User: A proline in a loop of bacterial 8-oxo-dGTP diphosphatase marks the site where a 68-residue minibinder is modelled against this enzyme.

Target: MLPIIVTAAILREGETVLITRRPLQSKHGGLWEFPGGKLDPNETPQEGLRRELREELGIDSEVGDIFEVVYFRYPQTPVLILAYECRHLDGVIQNIEVSEHRWVPVTELHRYDILPADAPIIARLQR

Starting binder: MSRAIISIYEALERYIEKNPDRDREKYEELIEIMKELYKAIQEAAENGNGSNDYTAIVFDADDDYDYR

Predicted starting complex, target first:
């Protein structure tokens, strides 16, 4: 059975990475995650990730190499998260489809209530 | 559609190439996913109608869930 395909962005500034907070009234509202989303039909993961960063945060980005892959089994359906290294090219970050964003030192990610599916991404960042 | 599926397949290949022998159970899961992707590509080529099957199964799941 094919999983739902989800993209995630690793955006860095120095020792920090960008995380975003889900809208408070959404499913899992108030939890934090790496920005991204479900892949739409007819787009590559890179195209989808650029689109999501534009939609959620209003920025243009360059999508680099695959950083981490997570297969996570939710009760309803499994997901496959494709996490890519990304670079912020243009635009001022805005909270368009997220409630909040923060640049967080990698060593301080534990302070945030981050979606469990993103835990392997955090582990990879800290190696 | 096949471009998207092929690109996902290639991302998994790239990841495995970069990270050999890290977690055998994880790699077995990824290989099984790659087999299903390849099957979807073959079915699309044989039937000419496969572009939406992947979408219906994977992308059109209940959209009020923001999976991550």
């Amino acid at each position: 059975m094919l999983p739902i395909i989800v993209t995630a962005a690793i955006l860095r500034e120095g020792e920090t990475v960008l995380i975003t907070r889900r809208p408070l009234q959404s499913k899992h509202g108030g939890l934090w995650e790496f920005p991204g989303g479900k892949l739409d039909p007819n787009e590559t993961p890179q195209e989808g990730l650029r689109r999501e960063l534009r939609e959620e945060l209003g920025i243009d980005s360059e999508v680099g190499d695959i950083f981490e892959v997570v297969y996570f089994r939710y009760p309803q359906t499994p997901v496959l998260i494709l996490a890519y290294e990304c670079r912020h090219l243009d635009g001022v970050i805005q909270n368009i489809e997220v409630s909040e964003h923060r640049w967080v030192p990698v060593t301080e990610l534990h302070r945030y209530d981050i979606l469990p599916a993103d835990a392997p991404i955090i582990a990879r960042l800290q190696r | 559609m096949s471009r998207a599926i092929i690109s996902i397949y290639e991302a998994l290949e790239r990841y495995i190439e970069k990270n050999p022998d890290r977690d055998r159970e994880k790699y077995e899961e990824l290989i099984e996913i790659m087999k299903e992707l390849y099957k979807a590509i073959q079915e699309a080529a044989e039937n000419g109608n496969g572009s939406n099957d992947y979408t219906a199964i994977v992308f059109d799941a209940d959209d009020d869930y923001d999976y991550r």

How do they meet?

Advisor: That proline, target P41, touches the binder's first and third helices. Binder L12 and I33 cover a hydrophobic patch around target L80, while binder R14, K18 and K26 pair with the acidic D65 and E68. Every complex here is a model, and every outcome is computed rather than measured.

User: Will the target be bound less tightly after S7G/I57S?

Advisor: No, the prediction is tighter binding, so this becomes the current lead. Binder S7 rests on target T44, whereas glycine only grazes P45. Binder A4 now packs against target L39 and P41, and S2 hydrogen-bonds to the P41 backbone. Position 57 gives up a faint touch on target L2. Removing a side chain may let the first helix settle closer, though neither replacement is tested alone.

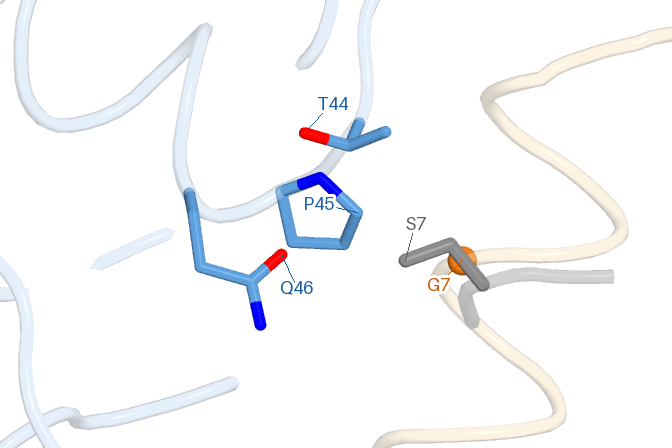
S7G, with the old side chain in gray, the new residue in orange and target T44, P45 and Q46 in blue. Dashes in these pictures mark polar contacts in a single prediction; the description keeps to bonds found in a majority of the models.

User: Where does R14Y/D60H stand relative to the current lead?

Advisor: Level, by prediction. Tyrosine trades the salt bridge to target D65 for a hydrogen bond and still lies against I66, so a charge seems optional here. Binder H60 merely brushes target K38. The lead stays.

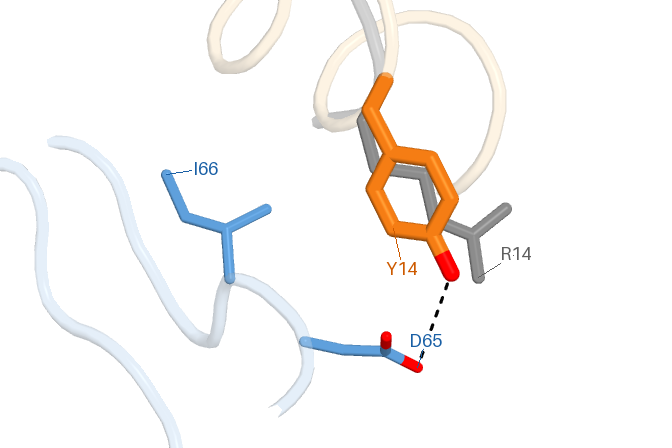
R14Y beside target D65 and I66.

User: Were the binder to carry K26H/V58S, how would it fare?

Advisor: Likely on par. Histidine keeps the hydrogen bond to the backbone of target V69 but drops the salt bridge to E68, which binder R22 picks up, perhaps compensating. S58 loses valine's contact with target L2.

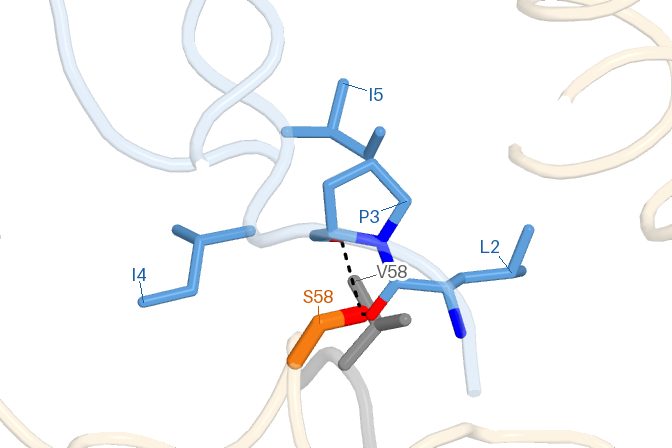
V58S near target L2, P3, I4 and I5.

User: Does R3K/I33V loosen binding?

Advisor: No, predicted binding is equally tight. Lysine retains the salt bridge to target E47 and lies along N42, E43 and T44, without arginine's hydrogen bond to the N42 backbone. The shorter V33 keeps target P3 and Y71 but no longer reaches L80.

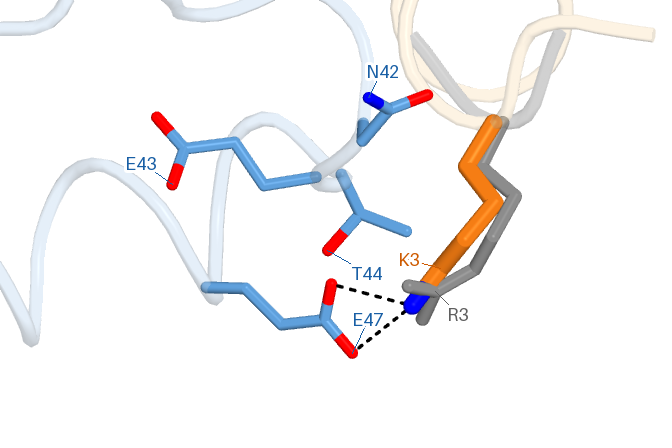
R3K with target N42, E43, T44 and E47.

User: Where does R3K/F59M place?

Advisor: Even with the lead in the models. K3 again pairs with target E47. Methionine abandons the contacts of F59 with target L39, D40 and P41, but binder Y54 gains I5 and a hydrogen bond to the L39 backbone, possibly offsetting the loss.

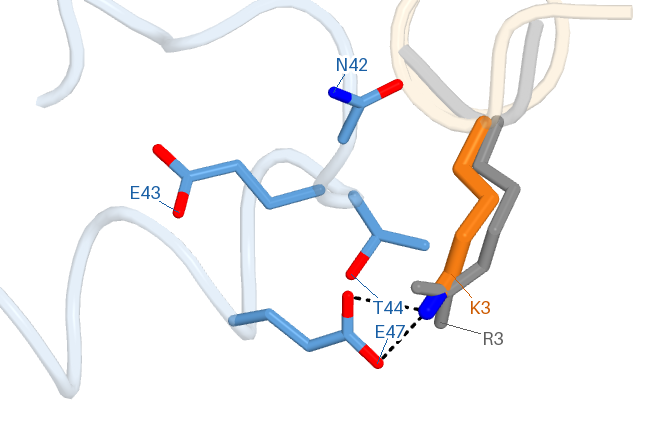
R3K alongside target N42, E43, T44 and E47.

User: How would the binder do with Y65T/R68K?

Advisor: Probably about as well. At the tail's tip, lysine preserves arginine's salt bridges to target E33 and D118, losing only a backbone hydrogen bond to Y74. T65 sheds a marginal contact with target K38.

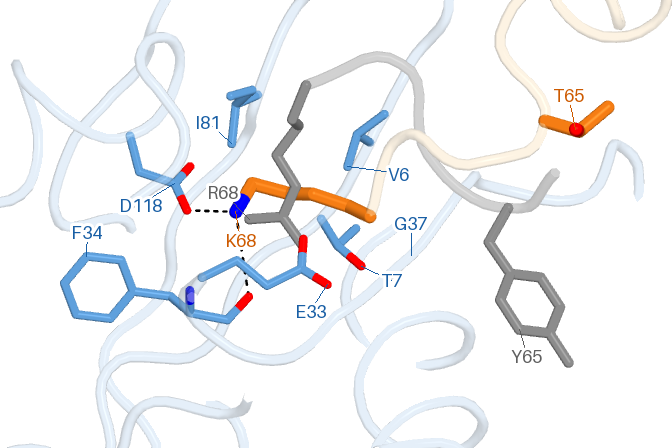
R68K and Y65T, with the old binder laid onto the new pose, near target V6, E33, F34 and D118.

User: Is the target held less tightly after E36D/L37M?

Advisor: Yes, predicted binding is weaker, and the lead stands. In the second helix, E36 hydrogen-bonds to the backbone of target M1, and both original residues pack against L2. The replacements hardly reach L2. Aspartate may be too short, or methionine a poorer fit than branched leucine; this round cannot separate them.

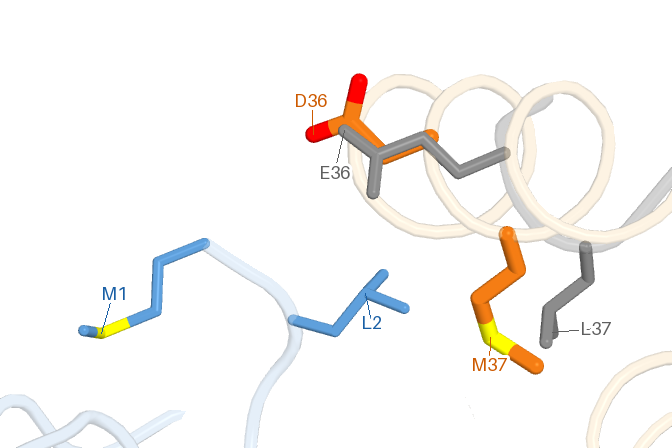
E36D and L37M beside target M1 and L2.

User: How does F59W/Y65L compare with the lead?

Advisor: They are predicted to tie. The bulkier tryptophan leaves target L39, D40 and P41 and just skims K38, while L65 skims K27. Binder R68 also loses its salt bridge to target E33. The contacts don't explain why these losses cost so little.

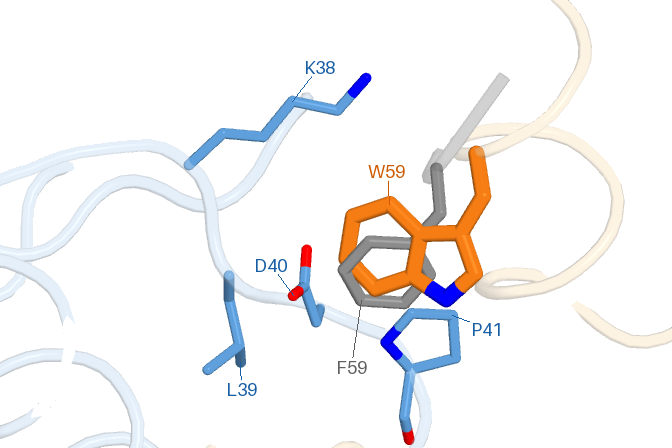
F59W near target K38, L39, D40 and P41.

User: What would you expect from E36K/V58P?

Advisor: Binding much like the lead's. K36 loses target M1 but still packs on L2, while P58 has no lasting contact. Since reversing the charge is tolerated, contact with L2 may matter more than an acid at position 36.

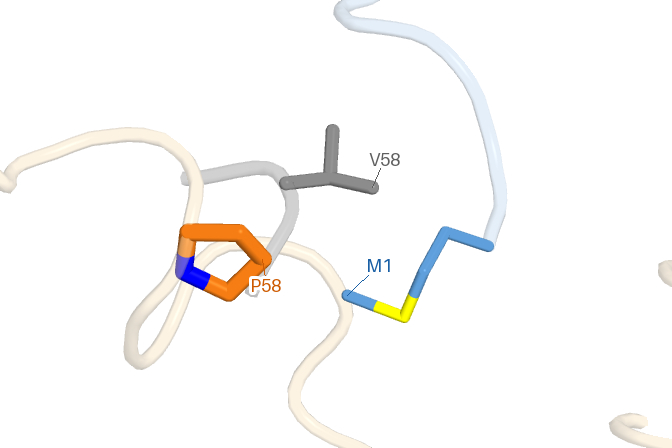
V58P near target M1, with the old binder laid onto the new pose.

User: Will K26R/F59Y weaken the hold?

Advisor: No, the modelled hold is comparable. Arginine reproduces lysine's bonds to target E68 and the V69 backbone. Tyrosine shifts from target D40 and P41 toward K38, staying on L39 and hydrogen-bonding to its backbone.

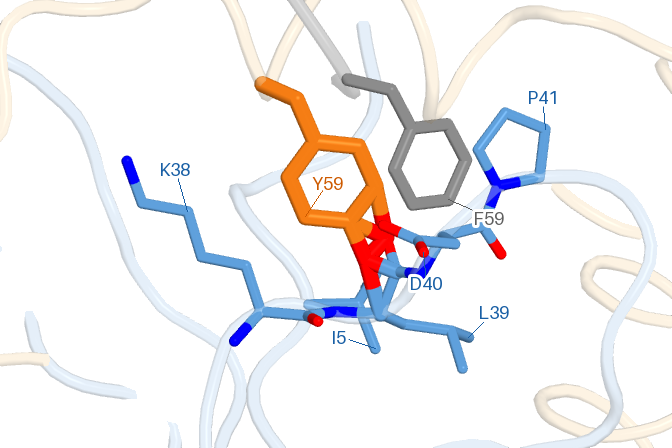
F59Y among target I5, K38, L39, D40 and P41.

User: Where does K26D/R68I fall?

Advisor: Alongside the lead, as computed. Aspartate forfeits the bonds to target E68 and V69. Isoleucine cannot pair with target E33 or D118, though it packs against V6 and Y74. Neither positive charge appears essential, perhaps because salt bridges gain little once the cost of displacing water is paid.

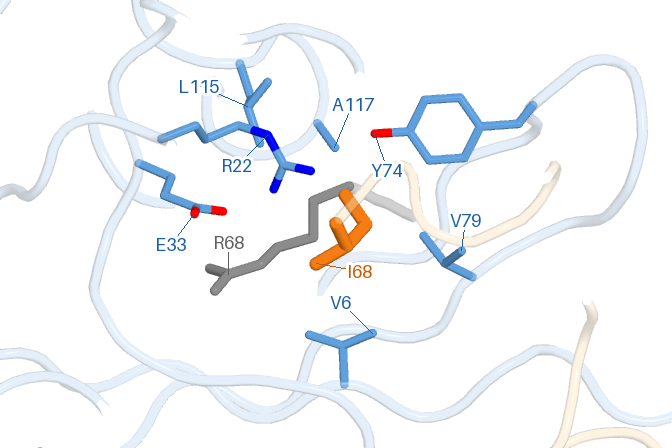
R68I near target V6, R22, E33 and Y74.

User: Suppose the binder carries K18E/F59M?

Advisor: It likely matches the lead. E18 replaces a salt bridge to target D65 with a like-charge approach and loses the I66 backbone bond. Methionine retains only target P41, while binder Y54 and T55 gain I5 and P41, respectively, which may help cover the losses.

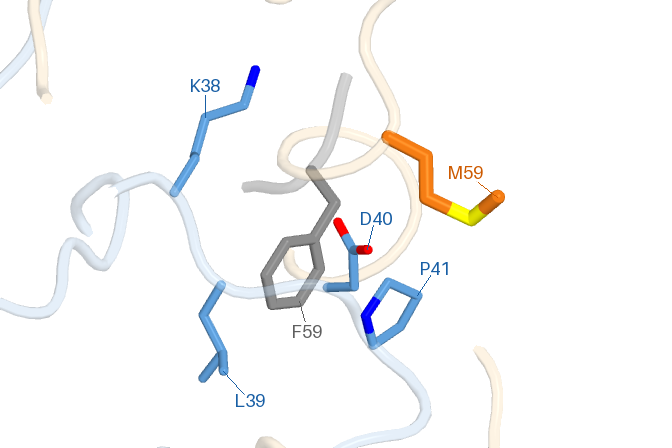
F59M beside target K38, L39, D40 and P41.

User: Does binding slacken with I8A/R22V?

Advisor: No, it is predicted to tighten, and this is now the current lead. Binder I8 touches target I5, L39 and L82; alanine keeps only I5, yet binder A4 gains a backbone hydrogen bond with P41, and R3 packs against N42 and E43. Valine removes a positive charge close to target R127. Closer seating of the helix, relief of repulsion or both could be responsible.

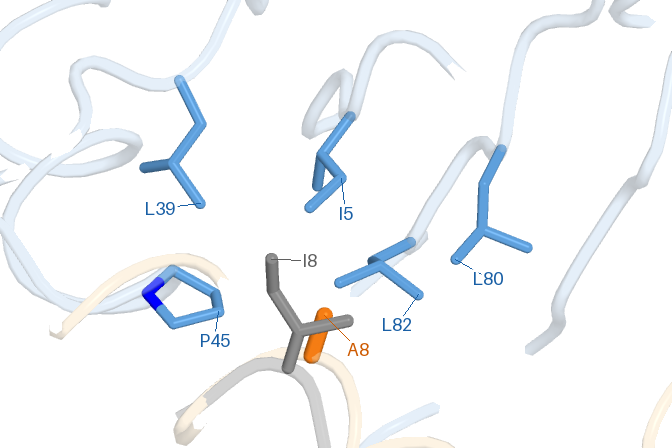
I8A among target I5, L39, P45, L80 and L82.

User: Where does L12K/K18R stand against this lead?

Advisor: Far behind in the predictions, so it is dropped. Leucine packs against target V69 and L80, whereas lysine finds no stable partner. R18 keeps the D65 salt bridge but loses the I66 backbone bond. Since position 18 tolerates even glutamate on the earlier lead, the likelier cause is putting a charge on that hydrophobic patch, though L12K is not isolated.

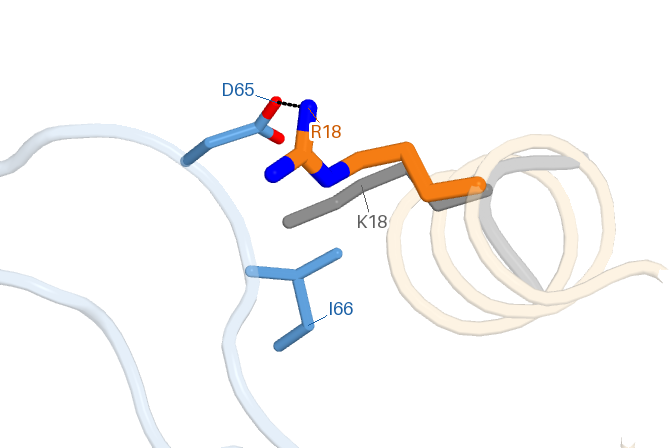
K18R with target D65 and I66.

User: How would R3K/I33T fare?

Advisor: Likely no differently from the lead. K3 holds target E47 and the P41 backbone. Threonine, branched like isoleucine, still packs against target Y71 and L80, so this spot seems to accept some polarity.

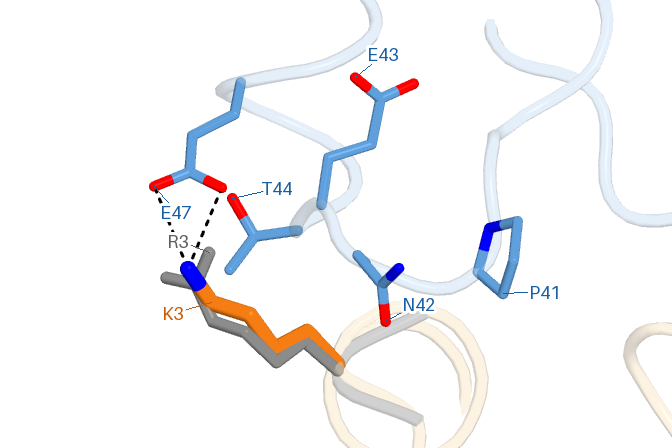
R3K with target P41, N42, E43, T44 and E47.

User: Would R3K/Y65D bind less tightly?

Advisor: No, about as tightly in the models. K3 keeps target E47 but loses the hydrogen bonds to P41 and N42. D65 on the binder gives up tyrosine's packing and hydrogen bond with target Q76. Binder Y54 gains target I5 and P41, perhaps making up the difference.

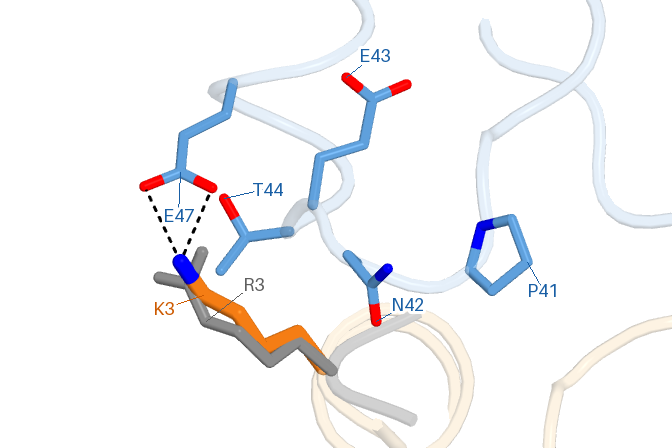
R3K near target P41, N42, E43, T44 and E47.

User: Where does E36N/A61V rank?

Advisor: Level with the lead, by prediction. In this lead, binder E36 only grazes target M1 and L2, and A61 only grazes K38. Asparagine still brushes L2 and valine makes no regular contact, so there seems little to lose.

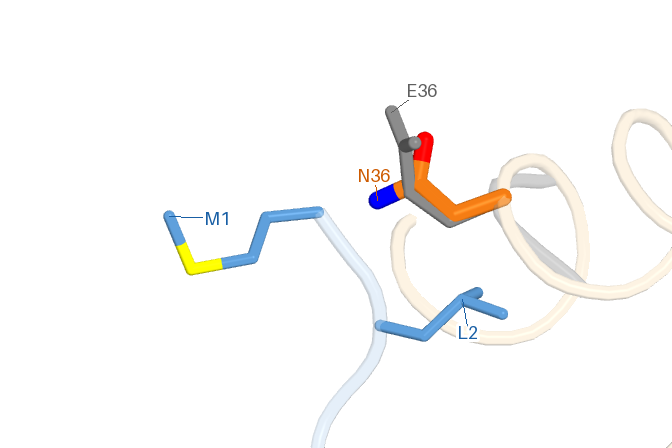
E36N beside target M1 and L2.

User: Were this lead to carry R3K/F59M, how would it do?

Advisor: Likely on par. Lysine maintains the target E47 pairing. Methionine lets go of target L39 and P41, while binder Y54 moves from L2 to I4, I5 and the L39 backbone, again suggesting that a neighbor can compensate.

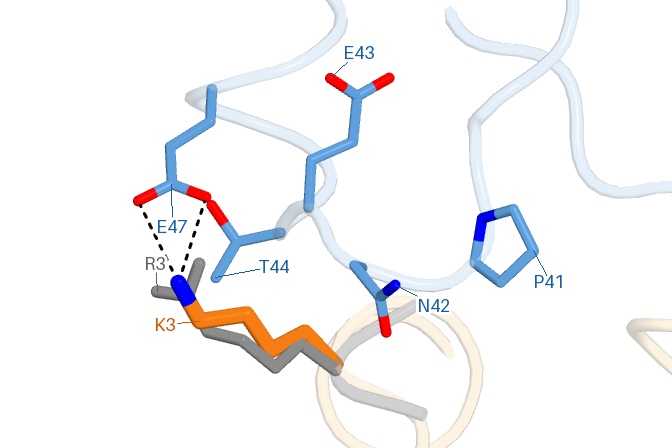
R3K against target P41, N42, E43, T44 and E47.

User: Which design comes out best overall?

Advisor: The one carrying S7G/I8A/R22V/I57S. It is predicted to bind far better than the start, with a confidently modelled interface.

Final binder: MSRAIIGAYEALERYIEKNPDVDREKYEELIEIMKELYKAIQEAAENGNGSNDYTASVFDADDDYDYR

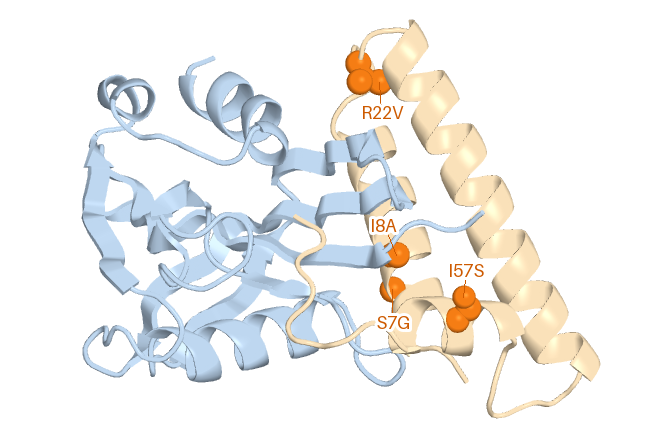
The whole final complex, with the target in pale blue, the binder in pale orange and side chains that differ from the start as orange spheres.

User: What does this target want from a binder?

Advisor: The predictions favor a first helix lying close to the target, with A4 bonding to the backbones of P41 and E43 and small residues at positions 7 and 8. Both gains involve shrinking a side chain there, although each comes with a second replacement, one of which removes a positive charge near target R127.

They also favor hydrophobic cover for target V69, Y71 and L80, supplied by binder L12, Y15 and I33. Position 33 accepts valine or threonine, while Y15 goes untested. Arginine or lysine at position 3 suits target E47. The charges at binder positions 14, 18, 26 and 68 look individually dispensable, and position 59 accepts several large side chains.

The models argue against L12K/K18R, most plausibly because of the charge at position 12, and against E36D/L37M, which loosens the packing around target M1 and L2.